# Side-chain substitutions in a nanobody against a *Taylorella* toxin

The target is the cytotoxic translational repressor of a toxin-antitoxin stability system from *Taylorella asinigenitalis*.

Target sequence: MYTIYETDIFISKVDKLLSTEERLKLCSYLSLNPYIGDVIPASGGCRKFRWEINNTGKRAGLRVIYKINLMHGEIYLLYIYRKSEISNLKSKFIEGLVRRNNESQ

Starting nanobody, numbered sequentially along the chain: QVQLQESGGGLVQAGGSLRLSCAASGTTISTNSSGWYRQAPGKEREFVATINSGGSTYYADSVKGRFTISRDNAKNTVYLQMNSLKPEDTAVYYCAVLEFSGGARFYWGQGTQVTVSS

In silico complex, binder last:
């Protein structure tokens, strides 16, 4: 099973979007399904998948950006956003997410 | 490094009880969210129960009223008391911890087998 790490940027976004219980559900699901996300071209192996939650009877359609470190059994959660707010992320932005994660160690 | 070690599994007759323990090292249970998941043969791993840092508990519908999650902060251990066990509760039970230390980190334990005979 994979260990999940949230990056600082992911934390700043996820605190506004998911409860602790919902974060646990997301982390457990991704840990068991590391390849569920589609590879993002020219991103150095980042993946994107859809995550839906039903908060108080309302559906929320989210996108999660993450990267797998296969050698260490690790997954890095890089970004989360509402699909209704962002239609497509630019490669330069995704490269920035990976760079900041590398700097955070 | 974080290590989670489950114990207390075994064979029990339907209607019986077991208490599972998850001893943690390398992380502090009292400041984190902890939980139990289970996986029956041929099925996906499913949520059973969680306890957050504030002590609030949450349960899957299938176990409400029969299972109780708790912790002992002095022993750094999370427990699952399982009463009124049914054959459907047969599974490998996994401890999980969502650690908050400069960001969330999610860890699994190794699992302990629970078998409920009819």
């Amino acid at each position: 099973m994979y260990t999940i790490y949230e990056t600082d940027i992911f934390i700043s976004k996820v605190d506004k979007l998911l409860s602790t219980e919902e974060r646990l559900k997301l982390c457990s699901y991704l840990s068991l399904n590391p390849y569920i996300g589609d590879v993002i071209p020219a991103s150095g192996g980042c993946r994107k998948f859809r995550w839906e939650i039903n908060n108080t009877g309302k559906r929320a359609g989210l996108r999660v950006i993450y990267k797998i470190n296969l050698m260490h059994g690790e997954i890095y959660l890089l970004y989360i956003y509402r699909k209704s707010e962002i239609s497509n992320l630019k490669s330069k932005f995704i490269e920035g997410l990976v760079r900041r994660n590398n700097e955070s160690q | 490094q974080v290590q989670l070690q489950e114990s207390g599994g075994g064979l029990v007759q339907a209607g019986g009880s077991l208490r599972l323990s998850c001893a943690a090292s390398g992380t502090t249970i009292s400041t984190n969210s902890s939980g139990w998941y289970r996986q029956a043969p041929g099925k996906e791993r499913e949520f059973v129960a969680t306890i957050n840092s504030g002590g609030s508990t949450y349960y899957a519908d299938s176990v409400k009223g029969r299972f109780t999650i708790s912790r002992d902060n002095a022993k750094n251990t999370v427990y699952l008391q399982m009463n009124s066990l049914k054959p459907e509760d047969t599974a490998v039970y996994y401890c999980a911890v969502l650690e908050f230390s400069g960001g969330a980190r999610f860890y699994w334990g190794q699992g302990t087998q629970v078998t409920v005979s009819s």

All structures and outcomes here came from computational prediction, and none was tested experimentally.

## Step 1: Ala104→His

Ala104→His, in the nanobody's CDR3, was predicted to be very helpful and became the current lead. Alanine had formed a backbone-to-backbone hydrogen bond with the target's Glu6 and rested against that residue. Histidine kept the bond and reached Ile11 on a target helix, so its ring probably covered a nonpolar surface beyond alanine's reach. The binder's Leu98 also gained contact with target Glu6 and Arg23, and its Phe47 with Lys25.

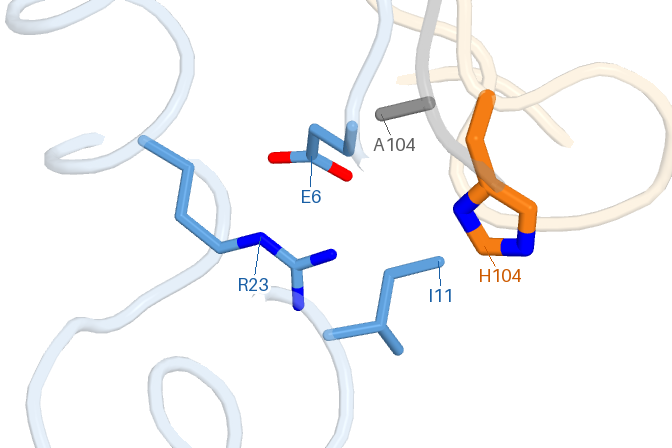
Ala104→His beside target Glu6, Ile11 and Arg23, with the old side chain in gray, the new one in orange and target residues in blue. These views use one predicted model apiece and draw its polar contacts as dashes; the discussion ignores those that don't recur across predictions.

## Step 2: Ser33→Leu and Ser56→Tyr

Combining Ser33→Leu in CDR1 with Ser56→Tyr in CDR2 scored below the current lead, and both were dropped. Ser33 had hydrogen-bonded to the target's Thr20, whereas leucine lay against Thr20 and Leu24. Position 56 made no lasting contact with either side chain. Elsewhere, the Phe47 contact and Leu98's contact with target Glu6 disappeared. Leucine's bulk may have shifted the fit, though the tyrosine could share the blame.

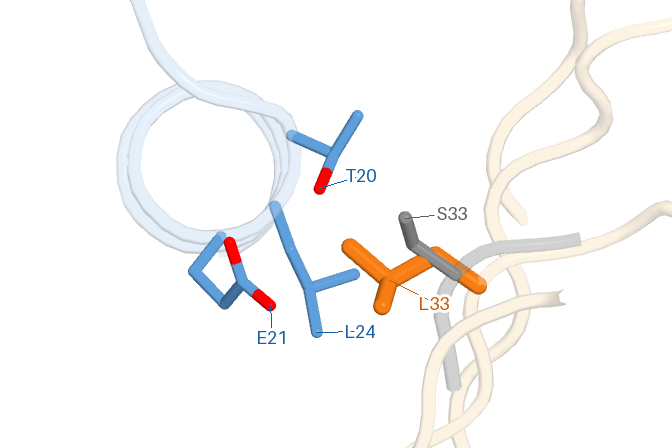
Ser33→Leu with target Thr20, Glu21 and Leu24.

## Step 3: Ser56→Gly, Tyr58→Arg and Phe106→Trp

Together, Ser56→Gly and Tyr58→Arg in CDR2 and Phe106→Trp in CDR3 were predicted to be very harmful. The variant could not be placed reliably on the target and was discarded. In the current lead, Ser56 had no stable partner and Tyr58 lay against target Glu21 and Lys25. Phe106 sat among target Ile4, Leu24, Cys27, Ser28 and Ser31, with a backbone hydrogen bond to Ile4. Tryptophan may have been too large for that pocket, but its effect was not isolated.

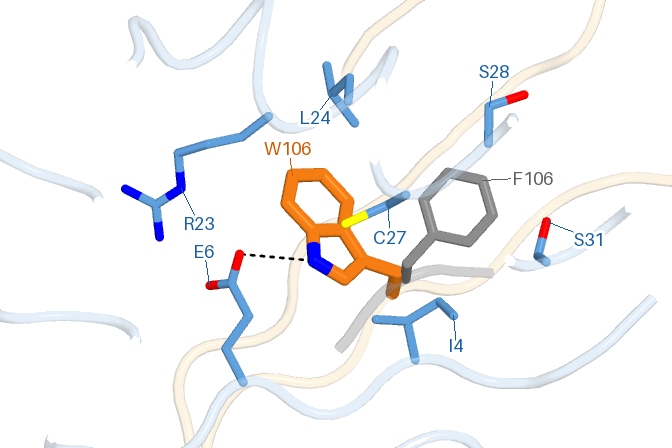
Phe106→Trp among target Ile4, Leu24, Cys27, Ser28, Ser31 and nearby residues.

## Step 4: Ser53→Glu and Tyr58→Asn

The CDR2 pair Ser53→Glu and Tyr58→Asn scored above the current lead and replaced it. Ser53 had made no consistent contact, while the longer glutamate touched the target's Thr20 and hydrogen-bonded to it. Asn58 gave up tyrosine's contact with target Lys25 but stayed against Glu21 and added a hydrogen bond there. The binder's Thr50 lost touch with target Leu24. Polar partners seemed to suit this end of the helix, although either substitution could have supplied the gain.

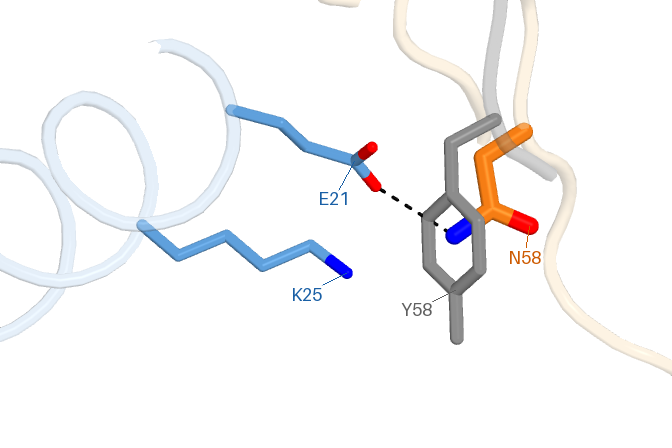
Tyr58→Asn next to target Glu21 and Lys25.

## Step 5: Val97→Asp, Leu98→Phe and Phe100→Leu

The CDR3 substitutions Val97→Asp, Leu98→Phe and Phe100→Leu were predicted to be harmful as a group and were not kept. Position 97 only grazed the target's Leu24 before and after. Phe98 met the same target residues as leucine had: Glu6, Arg23, Leu24 and Cys27. Leu100 retained Thr20 but lost the ring's contact with Arg23, and the binder's Ser33, Phe47 and Asn58 each lost some packing. The looser fit, or a new charge near nonpolar Leu24, might explain the decline.

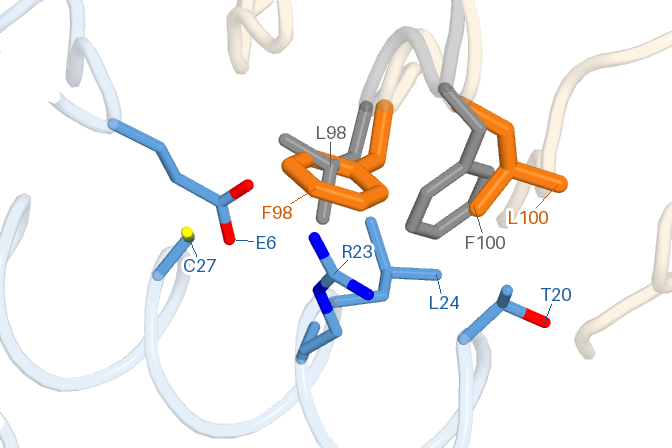
Leu98→Phe and Phe100→Leu with target Glu6, Thr20, Arg23, Leu24 and Cys27.

## Step 6: Ser33→Trp

On its own, Ser33→Trp scored far below the current lead and was rejected. Serine had fitted against the target's Thr20 and Leu24, but with tryptophan no trustworthy complex emerged. Taken with the earlier leucine variant, this suggested that CDR1 had little room for a large side chain against the helix.

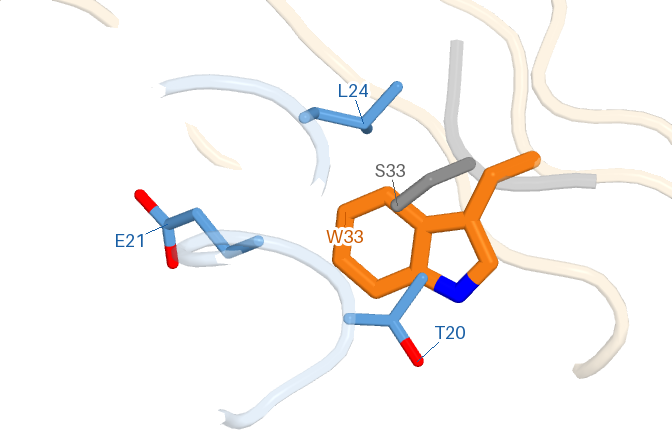
Ser33→Trp near target Thr20, Glu21 and Leu24.

## Step 7: Leu98→Gln

Leu98→Gln was predicted to do great harm, so leucine stayed. It had nestled against target Glu6, Arg23, Leu24 and Cys27, while the glutamine variant had no well-defined binding position. Glutamine is not much larger, but its amide needs hydrogen-bond partners and was probably a poor match for the nonpolar surface of Leu24 and Cys27.

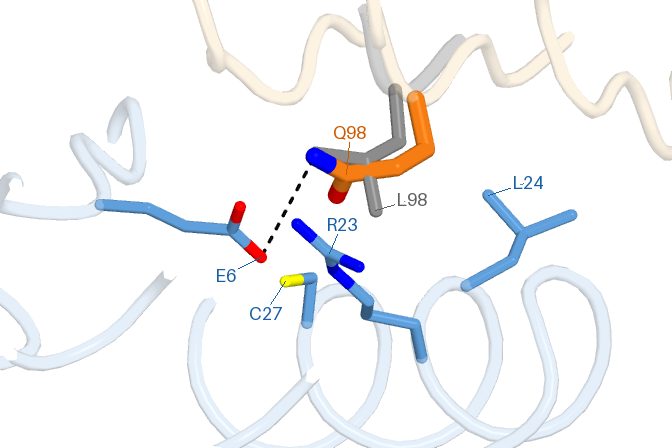
Leu98→Gln facing target Glu6, Arg23, Leu24 and Cys27.

## Step 8: Glu53→Gln, Phe100→Thr and Tyr107→Leu

Glu53→Gln in CDR2, with Phe100→Thr and Tyr107→Leu in CDR3, was predicted to be helpful, and all three were carried forward. Gln53 kept the hydrogen bond to target Thr20 but no longer packed against it. Thr100 touched Thr20 without reaching Arg23, and Leu107 took over tyrosine's contact with target Thr3.

The binder's Thr50 regained target Leu24, while Ser33 lost it. Leu98 slipped away from target Cys27, and His104 lost a hydrogen bond to Glu6 while keeping the backbone one. These contacts did not explain the gain, though removing a negative charge near the target's Glu21 may have contributed.

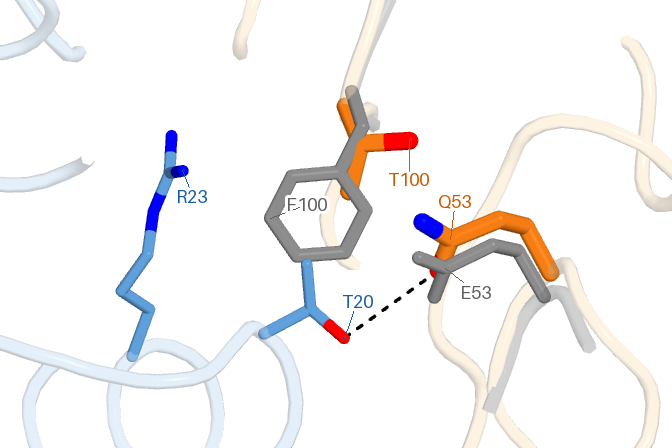
Phe100→Thr and Glu53→Gln beside target Thr20 and Arg23.

## Step 9: Ser34→Val, His104→Asn and Arg105→Leu

A variant carrying Ser34→Val in CDR1 and His104→Asn and Arg105→Leu in CDR3 scored below the current lead and was set aside. Val34, like serine, just brushed the target's Leu24. Asn104 preserved the backbone bond to target Glu6 and the contact with Ile11, adding packing and another hydrogen bond to Glu6. Leu105 touched target Thr3 as well as arginine's partner, Tyr5.

However, the binder's Gln53 and Thr100 lost their hold on target Thr20, and Asn58 stopped packing against Glu21. Gains along the strand may have come at the expense of the fit along the helix.

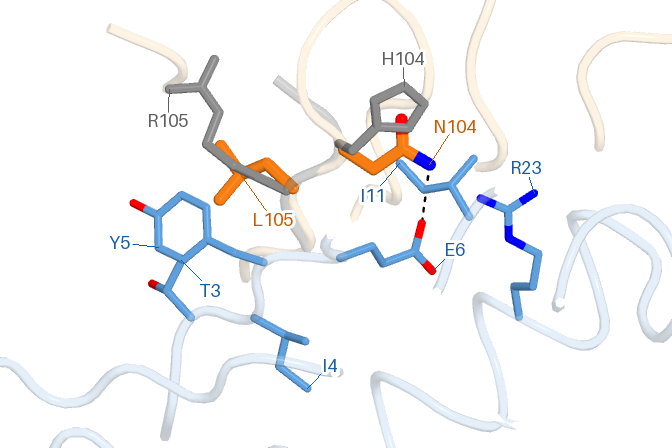
His104→Asn and Arg105→Leu with target Thr3, Ile4, Tyr5, Glu6, Ile11 and Arg23.

## Step 10: Ser34→Ile and Leu107→Pro

The prediction for Ser34→Ile with Leu107→Pro was very harmful, and neither was retained. Ser34 had been at the fringe of target Leu24 and Leu107 had rested on Thr3, but the variant's placement was uncertain. Proline restricts the backbone and might have distorted the stretch of CDR3 that paired with the target's strand. Crowding by isoleucine was also possible.

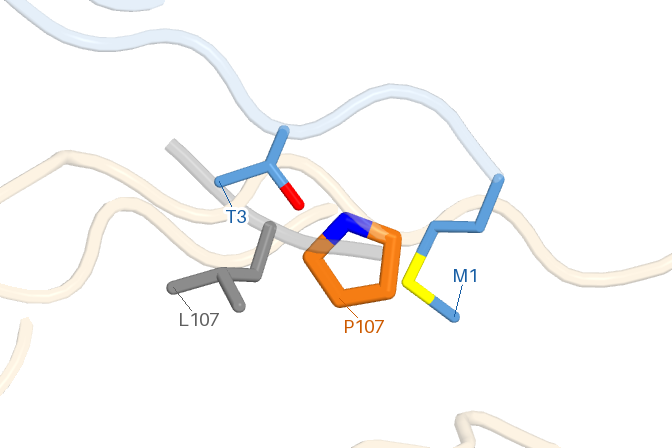
Leu107→Pro near target Met1 and Thr3.

## Step 11: Ser33→Ala and Thr100→Phe

With Ser33→Ala and Thr100→Phe, the design scored above the current lead and took its place. Where serine had touched the target's Thr20, alanine lay against Leu24, a natural partner for a methyl group. Phenylalanine, back at position 100, kept Thr20 and recovered Arg23, whose long side chain can lie along an aromatic ring. The binder's Asn52 also reached Thr20, while its Tyr37 lost a hydrogen bond to target Ser28. Better nonpolar packing was a plausible cause, with the credit undivided between the two substitutions.

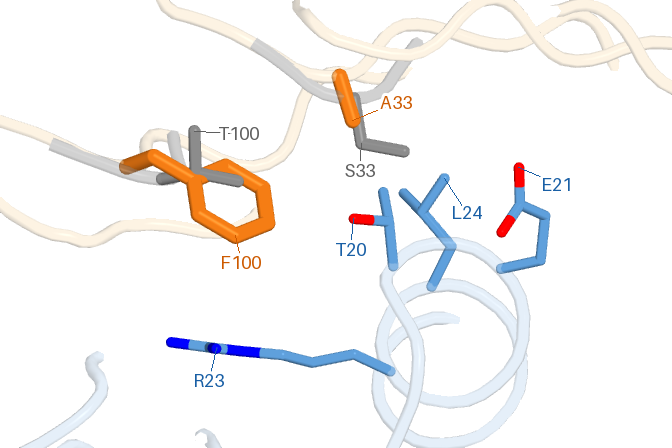
Ser33→Ala and Thr100→Phe with target Thr20, Glu21, Arg23 and Leu24.

## Step 12: Asn58→Lys, His104→Asp and Phe106→Tyr

Asn58→Lys, His104→Asp and Phe106→Tyr together scored far below the current lead and were abandoned. No dependable binding arrangement was found. The substitutions replaced the side chains that had bonded to target Glu21, touched Ile11 and filled the pocket by Ile4, respectively. Aspartate could have been repelled by the target's Glu6, but the other changes offered competing explanations.

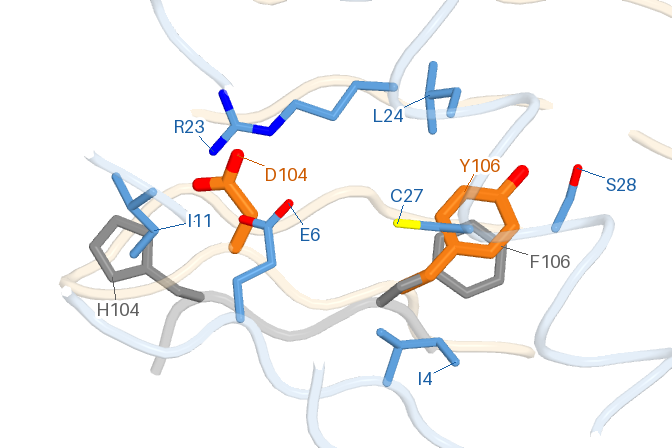
Phe106→Tyr and His104→Asp, laid onto the earlier design's pose, with target Ile4, Glu6, Ile11, Arg23, Leu24, Cys27 and Ser28.

## Step 13: Asn52→His and Leu98→Ala

Pairing Asn52→His in CDR2 with Leu98→Ala was predicted to be strongly harmful, leaving the current lead in place. His52 kept asparagine's contact with target Thr20 and added Glu21. Ala98 still touched target Leu24 but lost Arg23. The binder's Phe100 picked up target Glu6, Leu24 and Cys27, perhaps moving into the space leucine had vacated. If so, it was a poor replacement, although histidine may also have hurt.

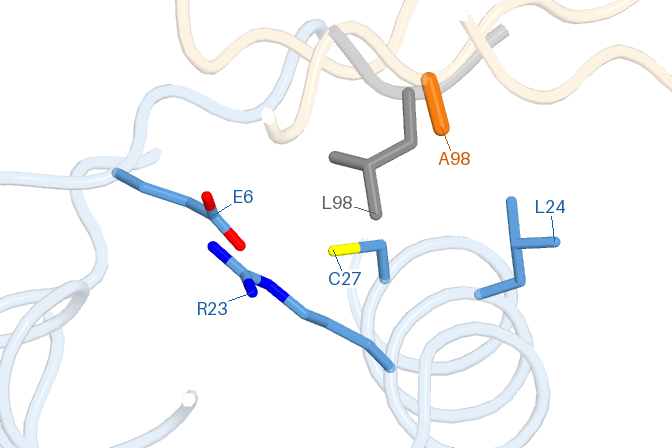
Leu98→Ala with target Glu6, Arg23, Leu24 and Cys27.

## Step 14: His104→Tyr and Leu107→Pro

His104→Tyr plus Leu107→Pro scored well below the current lead, a large drop, and the pair was discarded. His104 had contacted target Glu6 and Ile11, and Leu107 had touched Thr3, but the variant could not be positioned with any certainty. This second setback involving Pro107 made proline a suspect, without settling whether tyrosine could fit at 104.

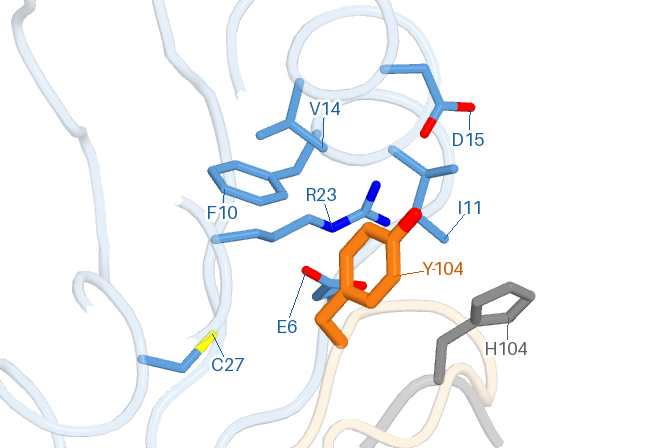
His104→Tyr, laid onto the earlier design's pose, near target Glu6, Phe10, Ile11, Val14, Asp15, Arg23 and Cys27.

## Step 15: Phe106→Tyr

Phe106→Tyr alone was predicted to be very harmful and was not adopted. Tyrosine kept the backbone bond to target Ile4 and the same neighbors: Ile4, Leu24, Cys27, Ser28 and Ser31. The contacts therefore gave no explanation. The added hydroxyl may have been cramped, or buried without a hydrogen-bond partner.

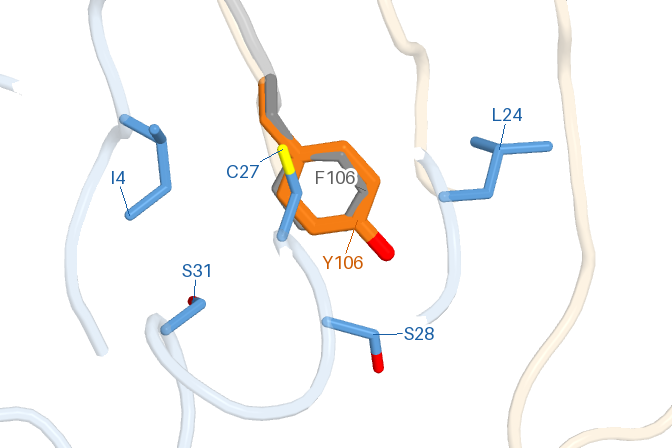
Phe106→Tyr among target Ile4, Leu24, Cys27, Ser28 and Ser31.

## Step 16: Phe106→Met

The Phe106→Met variant scored far below the current lead, which kept its phenylalanine. The model could not settle on a complex. Methionine is nonpolar but slender and flexible, suggesting that the pocket between the target's Ile4 and its helix needed the right shape as well as hydrophobicity.

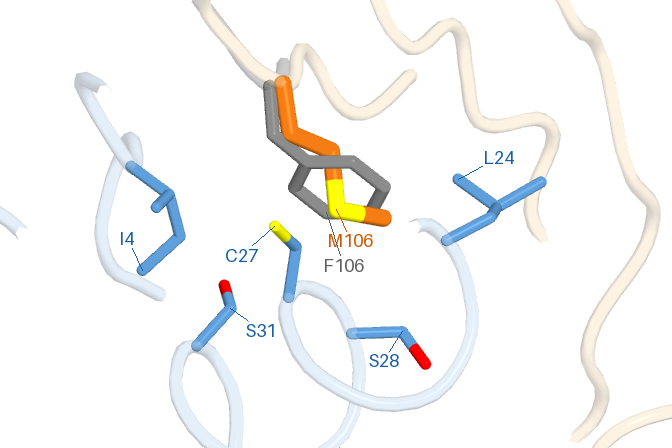
Phe106→Met with target Ile4, Leu24, Cys27, Ser28 and Ser31.

## Step 17: Asn58→Thr and Phe106→Asn

Severe harm was predicted for Asn58→Thr with Phe106→Asn, and both were rejected. The variant's position on the target was unresolved. Threonine might have missed asparagine's hydrogen bond to target Glu21. A small polar residue in phenylalanine's pocket was the likelier problem, given the other results at 106.

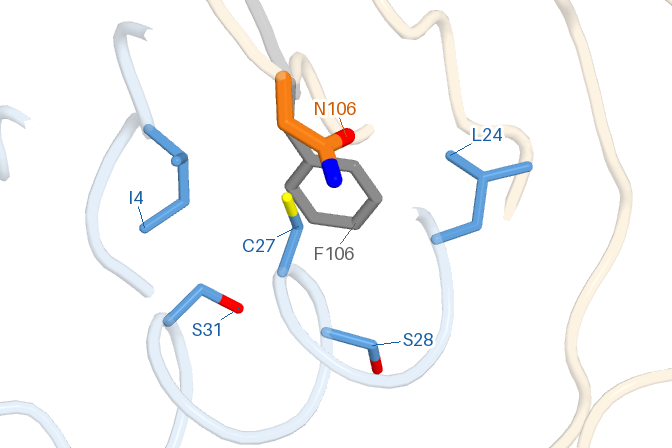
Phe106→Asn beside target Ile4, Leu24, Cys27, Ser28 and Ser31.

## Step 18: Phe106→His

Phe106→His fell far below the current lead and was dropped. It yielded no credible model of the complex. Histidine offered a flat ring, but a smaller and more polar one, which probably could not reproduce phenylalanine's fit against target Ile4, Leu24 and Cys27.

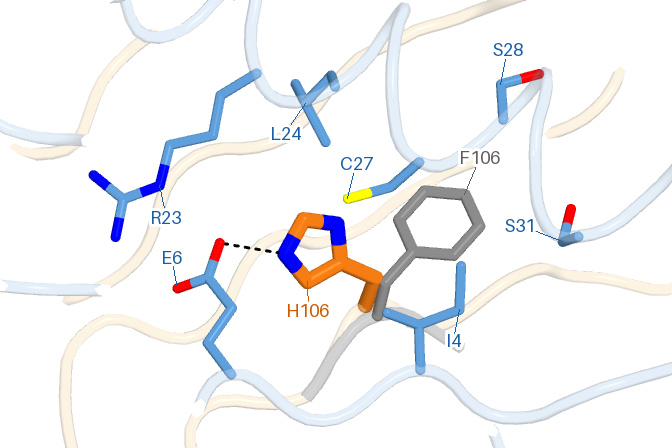
Phe106→His among target Ile4, Leu24, Cys27, Ser28, Ser31 and nearby residues.

## The final design

The best design came from step 11. It scored far above the starting nanobody, with a confidently predicted interface, and carried Ser33→Ala, Ser53→Gln, Tyr58→Asn, Ala104→His and Tyr107→Leu.

Final sequence: QVQLQESGGGLVQAGGSLRLSCAASGTTISTNASGWYRQAPGKEREFVATINQGGSTNYADSVKGRFTISRDNAKNTVYLQMNSLKPEDTAVYYCAVLEFSGGHRFLWGQGTQVTVSS

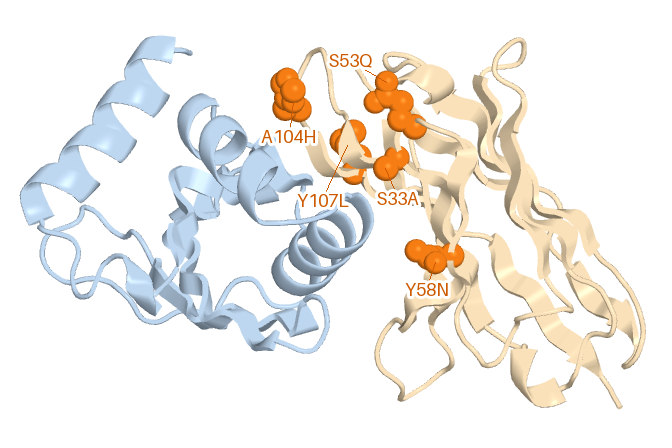
The final complex, with the target in pale blue, the binder in pale orange and side chains that differ from the start as orange spheres.

## What this target wants from a binder

The predictions favored a CDR3 that paired with the target's first strand, through backbone hydrogen bonds from binder positions 104 and 106 to target Glu6 and Ile4. Phenylalanine was preferred at 106, where tyrosine, methionine and histidine each did great harm alone. Histidine at 104, reaching target Ile11, gave the only gain traceable to a single substitution. Binder Arg105 and Leu107 covered target Tyr5 and Thr3, while framework Tyr37, Arg45, Tyr94 and Trp108 covered the patch formed by target Met1, Ser28, Ser31 and Leu32.

Along the target helix, the predictions favored nonpolar packing around Arg23 and Leu24, with a mid-sized leucine at binder position 98 and a small residue at 33. Phenylalanine served at 100, though threonine also appeared in an improved design. Toward target Thr20 and Glu21, the best design used neutral polar CDR2 residues, including Asn58 hydrogen-bonded to Glu21.

The changes to avoid, according to these predictions, were replacing Phe106, putting polar glutamine at 98 and adding bulk at 33. Proline at 107 also looked risky, although it was only tried alongside other substitutions.